The target was a bacterial multidrug transporter.

Target sequence: MYKPLESDWRLFKKKIIGWQERYMERLLDEYANCLDRDLPVSTKFWALEKRINSDKKKPGVRLMLSRSNMVFDIARLINDGAISIEEISDFSEELKETINFFHEIE

Starting minibinder: MKTYKELMKEIAELIKYAMQKGKLSAEVLRELIKAFKESKKNPEILAEKIKKLKDKYKKTNKDAFNLLSMLYEALKKYVESQEKRREEEEQ

Co-folded model of the target and the binder:
Amino acid sequence: MYKPLESDWRLFKKKIIGWQERYMERLLDEYANCLDRDLPVSTKFWALEKRINSDKKKPGVRLMLSRSNMVFDIARLINDGAISIEEISDFSEELKETINFFHEIE
Amino acid sequence: MKTYKELMKEIAELIKYAMQKGKLSAEVLRELIKAFKESKKNPEILAEKIKKLKDKYKKTNKDAFNLLSMLYEALKKYVESQEKRREEEEQ
């Protein structure tokens, strides 16, 4: 059975809070920029509602933490642009290689 | 008709499912990742490497054999479809 290193799991739990706060701050900036556009007010309202409904499903916004999904969650964070590949440098080499694999294959 | 990118997504989902169900060991995963890297995105080379891994585990690890068989079949179908398309374009 595949099982991540406990040290990687502890590190992930430590880092995920800050990663999510930073990502959500960036999303809020994007929403503010969208509201500044010269468009009908109703158009902006419904576009924002749709955008938030989509974003709230992303691991940078909402995530149920599990050991078995950690690799996939990190790969998705990278694919969504919530973190960069350099931000996983402190994780084990085996985990980084596995994350890179799923990042590249998807 | 399936693209290479669609094939890779299918393969990734099969591997993810096996990992989540505890049907994929770290050793087999390492060998899979190595095979993908060595194939350099060539599906014919990847299919050959997956076939060798499949045969290696045929009698010793049923879960690995089942996963590798599914990967091999998906790769083989893709390679055959690309060969058929290439032949049609030459006519």
């Amino acid at each position: 059975m595949y099982k991540p290193l406990e040290s990687d799991w502890r590190l992930f739990k430590k880092k995920i809070i800050g990663w999510q706060e930073r990502y959500m701050e960036r999303l809020l900036d994007e929403y503010a920029n969208c509201l500044d556009r010269d468009l009908p007010v109703s158009t902006k309202f419904w576009a924002l509602e749709k955008r938030i409904n989509s974003d709230k499903k992303k691991p940078g916004v909402r995530l149920m933490l599990s050991r078995s999904n950690m690799v996939f969650d990190i790969a998705r964070l990278i694919n969504d642009g919530a973190i960069s590949i350099e931000e996983i440098s402190d994780f084990s080499e085996e985990l980084k290689e596995t994350i890179n694999f799923f990042h590249e294959i998807e | 008709m399936k693209t290479y990118k669609e094939l890779m997504k299918e393969i990734a989902e099969l591997i993810k499912y096996a990992m989540q169900k505890g049907k994929l060991s770290a050793e087999v995963l390492r060998e899979l990742i190595k095979a993908f890297k060595e194939s350099k995105k060539n599906p014919e080379i990847l299919a050959e490497k997956i076939k060798k891994l499949k045969d290696k585990y045929k009698k010793t690890n049923k879960d690995a054999f089942n996963l590798l068989s599914m990967l091999y079949e998906a790769l083989k179908k893709y390679v055959e479809s690309q060969e058929k398309r290439r032949e049609e374009e030459e006519q």

None of these binders was made or tested; every structure and every effect on binding is a prediction.

## Position 16, glutamate

Under K16E, the binder's predicted affinity held about level. In the binder's first helix, K16 had packed against the target's F72 and F102 and formed a salt bridge with E106. Glutamate kept only F72 and put like charges close together, so the bridge apparently mattered little. We stayed with the starting design as the baseline.

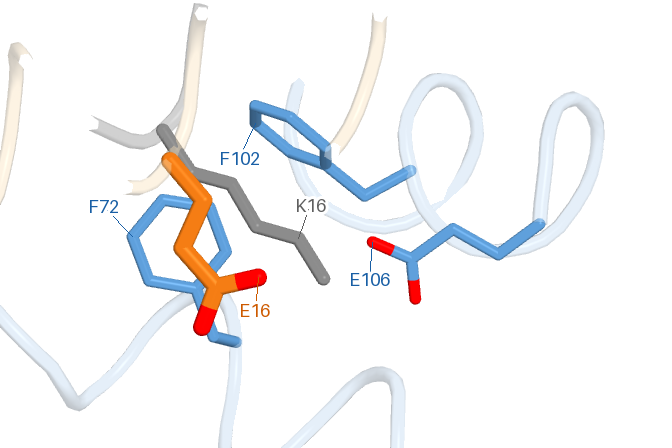
K16E is shown near the target's F72, F102 and E106, with the old side chain gray, the new one orange and target residues blue. The close-ups each come from a single predicted structure, whose polar contacts are dashed; only those that persist from model to model count as bonds in the text.

## Position 19, lysine

Following M19K, the binder was predicted to bind far more weakly. This first-helix methionine had rested against three target aromatics, Y2, F72 and F102. With lysine, no reliable bound structure emerged, probably because burying a charge among those rings is costly. We kept methionine.

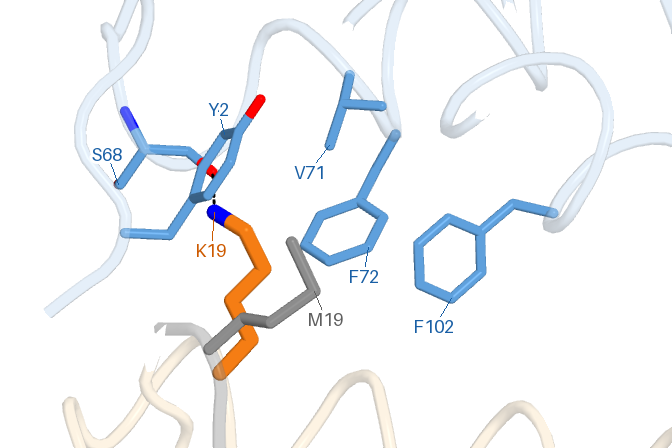
M19K is shown with the target's Y2, V71, F72 and F102.

## Positions 16 and 30

Predicted affinity for K16F+R30Q went down. Phenylalanine kept F72 and F102 and reached the target's A75, but gave up the E106 bridge. In the second helix, glutamine only grazed the target, where R30 had paired with E94. The binder's M19 also traded Y2 and F72 for V71. We couldn't yet divide the blame, and kept neither mutation.

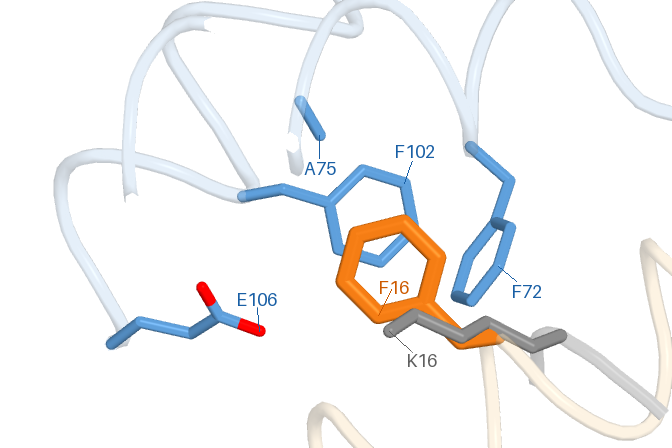
K16F is shown with the target's F72, A75, F102 and E106.

## Position 36, arginine

Under F36R, computed affinity hardly moved. In the second helix, F36 had lain against the target's F101 and I105. Arginine held F101 and exchanged I105 for a salt bridge with E104, plausibly an even trade. The baseline stood.

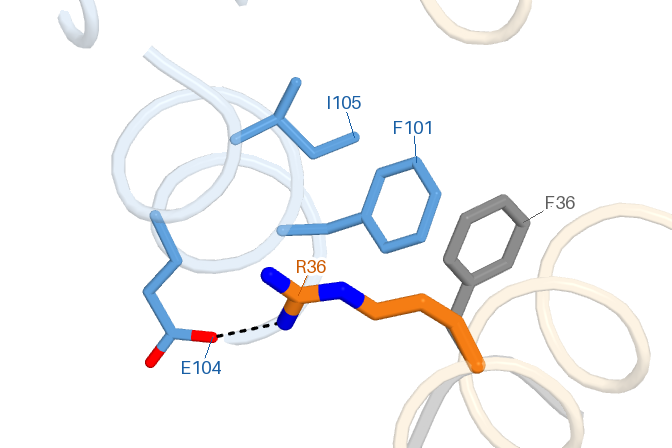
F36R is shown with the target's F101, E104 and I105.

## Position 24, tryptophan

Following L24W, the binder was expected to bind about as strongly as before. L24, in the loop between the first two helices, had made a backbone-to-backbone hydrogen bond with the target's Y2. Tryptophan made no lasting contact, so that bond seemed dispensable here. Leucine stayed.

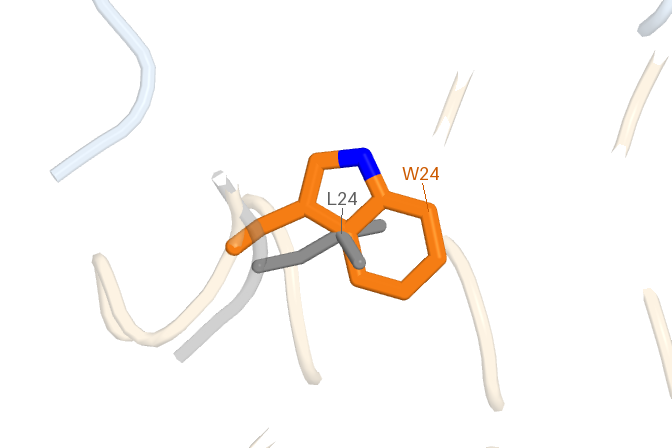
L24W is shown, with no target residue close enough to draw.

## Position 20, arginine

Predicted affinity for Q20R stayed about the same. Late in the first helix, Q20 had hydrogen-bonded to the target's N69 and leaned on F72. Arginine kept only F72, while the binder's A12 gained F102 and its A26 gained Y2, perhaps in compensation. We retained glutamine.

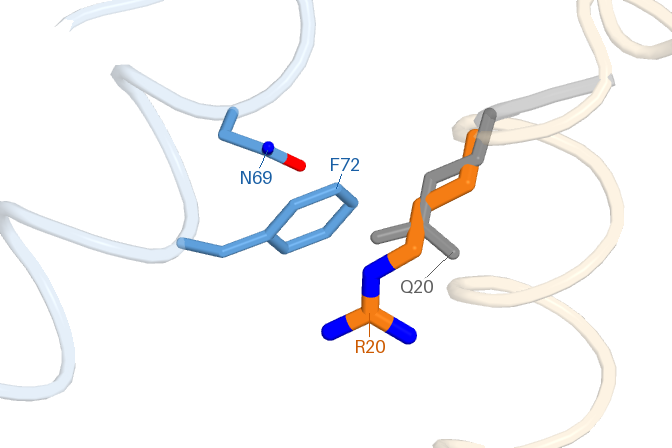
Q20R is shown with the target's N69 and F72.

## Position 16, phenylalanine

Under K16F alone, modelled affinity moved downward, so this mutation needed no help from R30Q to do harm. The ring again added A75 and lost the E106 bridge, but glutamate had lost that bridge harmlessly. More likely, the rigid ring disturbed its neighbors: the binder's M19 came off F72, and its M8 came off I105. Lysine stayed.

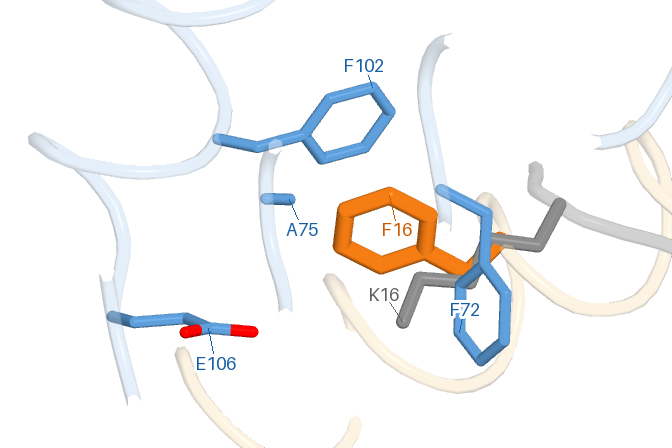
K16F is shown beside the target's F72, A75, F102 and E106.

## Position 23, leucine

Following K23L, the binder was predicted to bind more strongly. Neither lysine nor leucine at this loop position touched the target consistently, so the contacts offered no explanation. This mutant became the baseline.

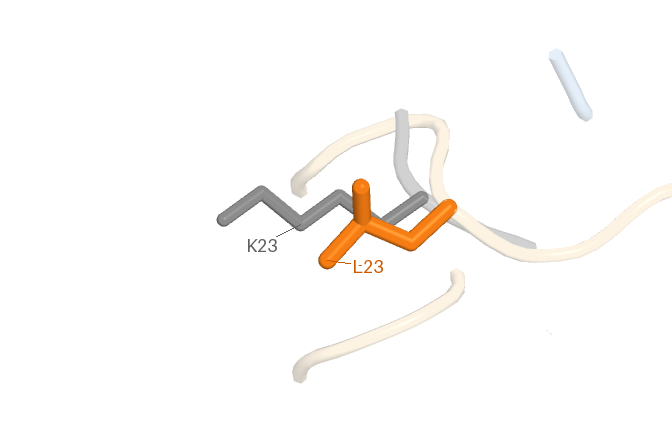
K23L is shown, with no target residue within drawing range.

## Position 26, asparagine

Predicted affinity for A26N went up. Near the start of the second helix, alanine had merely brushed the target's E94. Asparagine packed against Y2 and hydrogen-bonded to the backbone of K3. A loop can leave backbone groups free for a short amide to meet, and this probably helped secure the target's N-terminal stretch. The baseline now carried K23L+A26N.

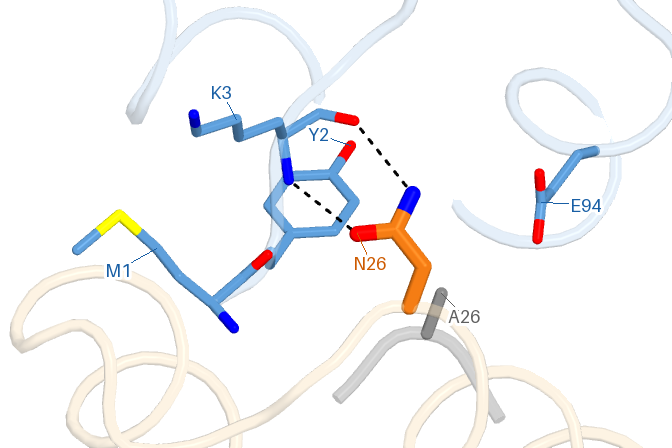
A26N is shown with the target's M1, Y2, K3 and E94.

## Positions 16 and 26

Under K16L+N26Q, computed affinity fell sharply. Leucine touched the target's F72 and F102, where the baseline's lysine touched only F72, and glutamine preserved both of asparagine's contacts. Elsewhere, the binder's A12 lost F102 and its M19 gained V71. These small shifts didn't explain so large a drop, and neither mutation was tried alone. We dropped both.

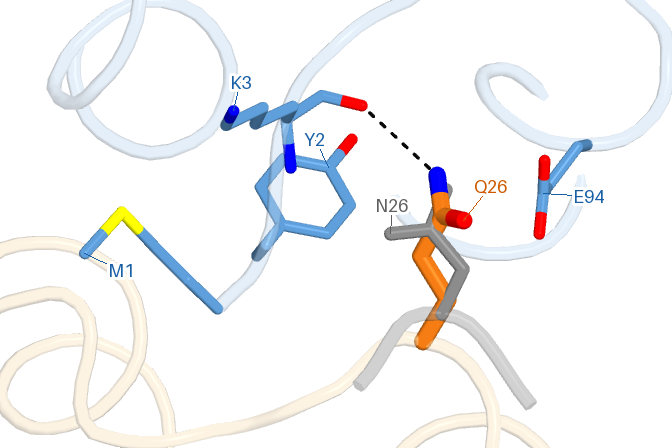
N26Q is shown with the target's M1, Y2, K3 and E94.

## Position 26, tyrosine

Following N26Y, the binder was expected to bind more weakly. Tyrosine left the target's Y2 and K3 to pack against E94 and hydrogen-bond with E97. The binder's R30 lost its E94 bridge and I33 lost T98, although K16 regained F102 and E106. The ring seemed to give up a useful anchor while crowding the second helix's contacts. Asparagine stayed.

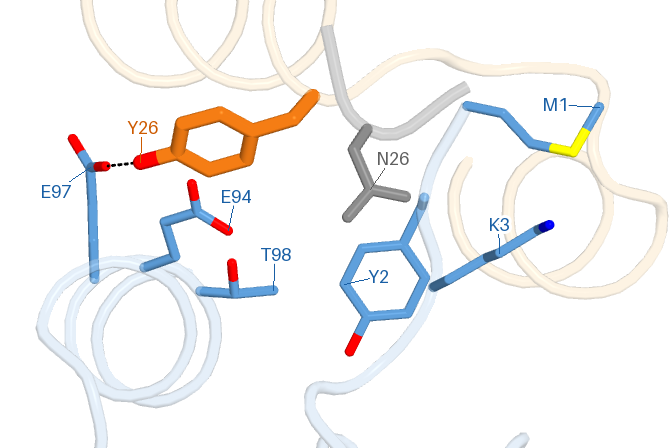
N26Y is shown with the target's Y2, K3, E94, E97 and T98.

## Position 20, tyrosine

Predicted affinity for Q20Y went down, even though the binder's K9 and K16 picked up contacts with the target's E106. Tyrosine only skimmed N69 and F72. Arginine had lost the N69 hydrogen bond without penalty, so the likelier cost was the F72 packing, which both flexible side chains had managed. The baseline was unchanged.

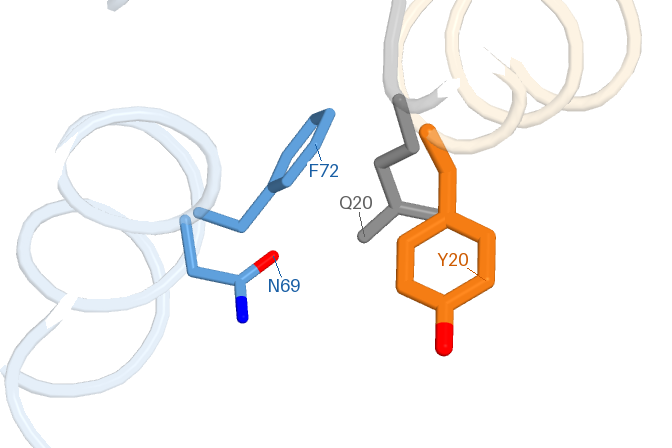
Q20Y is shown with the target's N69 and F72.

## Positions 12 and 26

Under A12G+N26L, modelled affinity moved downward. Glycine removed the first-helix methyl group that had sat against the target's F102 and I105, and it also tends to loosen helices. Leucine touched Y2 and E94 but couldn't supply the hydrogen bond to K3, and the binder's L24 and L29 both lost Y2. Either mutation could have been responsible, and we kept neither.

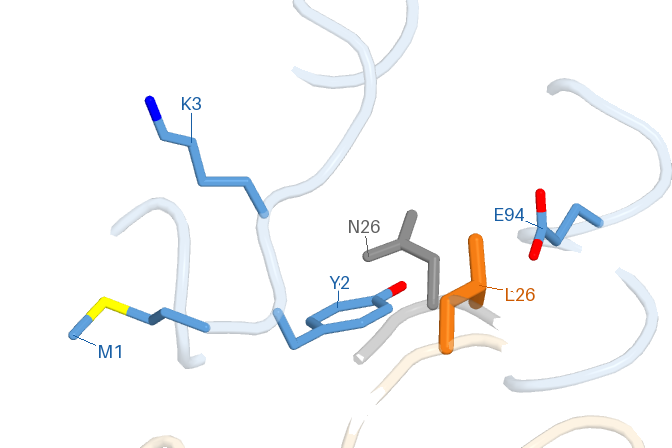
N26L is shown with the target's M1, Y2, K3 and E94.

## Position 22, aspartate

Following G22D, predicted binding was about as strong as before. The loop glycine had scarcely reached the target's M1, whereas aspartate packed against it. A contact with the very end of a chain, often mobile, may be worth little. Glycine stayed.

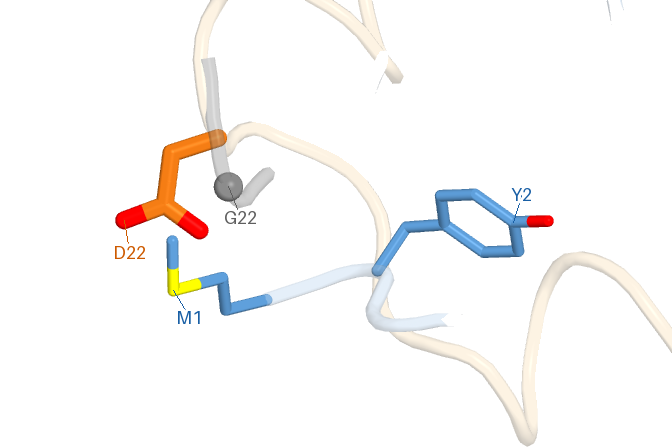
G22D is shown with the target's M1 and Y2.

## Positions 9 and 36

Predicted affinity for K9R+F36Y went up. In the first helix, arginine settled against the target's I105, which lysine had only grazed. In the second, tyrosine covered F101 and I105, where the baseline's phenylalanine reached only F101. Enclosing I105 from both helices was a plausible reason, though we couldn't credit either mutation separately. Both joined the baseline.

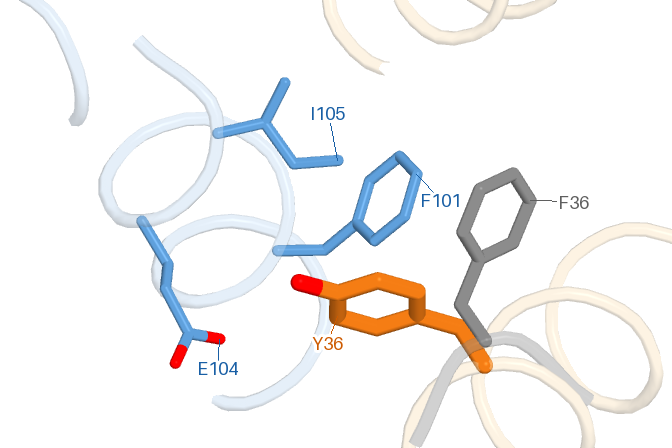
F36Y is shown with the target's F101, E104 and I105.

## Position 26, methionine

Under N26M, computed affinity moved downward. Methionine packed against the target's Y2 and E94 but lost the hydrogen bond to K3, and the binder's R9 and Y36 both slipped off I105. As with tyrosine, a larger side chain apparently couldn't make up for that anchor. We kept asparagine.

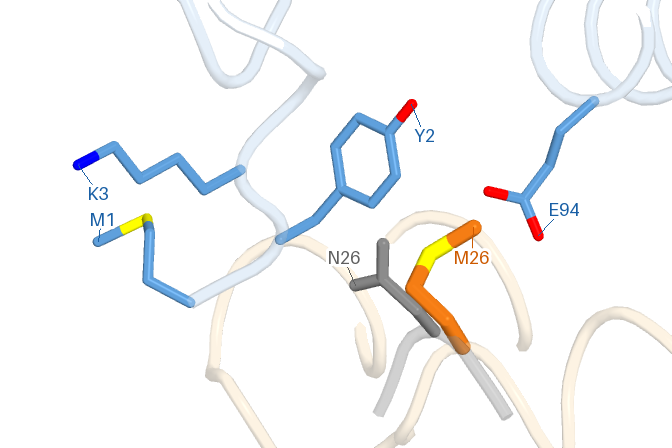
N26M is shown with the target's M1, Y2, K3 and E94.

## What the target wanted

The best design carried K9R+K23L+A26N+F36Y. It was predicted to bind far more strongly than the starting binder, with a confidently modelled interface.

Final sequence: MKTYKELMREIAELIKYAMQKGLLSNEVLRELIKAYKESKKNPEILAEKIKKLKDKYKKTNKDAFNLLSMLYEALKKYVESQEKRREEEEQ

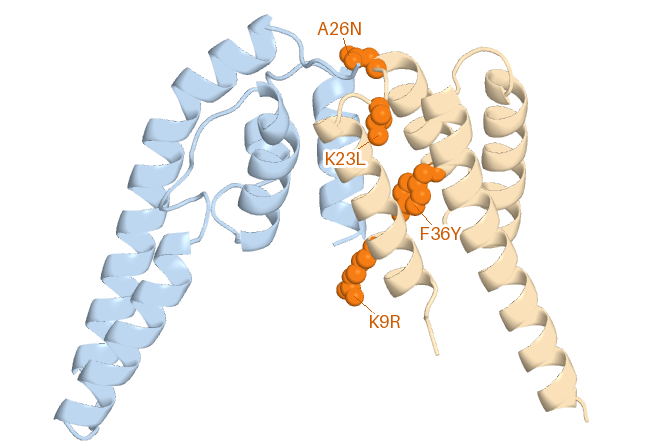
The final complex is shown with the target pale blue, the binder pale orange and the side chains that differ from the start as orange spheres.

The predictions favored a nonpolar core over the target's Y2, F72, F101, F102 and I105. The binder's M19 looked central to it, joined by A12 and by M8, I15, L29 and I33, four residues we never varied. They also favored a short amide at 26 that could reach the backbone of the target's K3, and R9 together with Y36 around I105. Leucine at 23 was preferred for reasons the contacts didn't reveal.

Positions 16 and 20 seemed to suit flexible, polar side chains able to lie against F72. Around the core, the binder's R30, K37 and K41 paired with the target's E94, E97 and E104, though none of those bridges was probed by mutating its binder residue alone.

The predictions argued against a charge at 19, aromatic rings at 16 or 20, and large hydrophobic replacements at 26. Above all, a new contact seemed to count for little when it came at the expense of those already holding the interface together.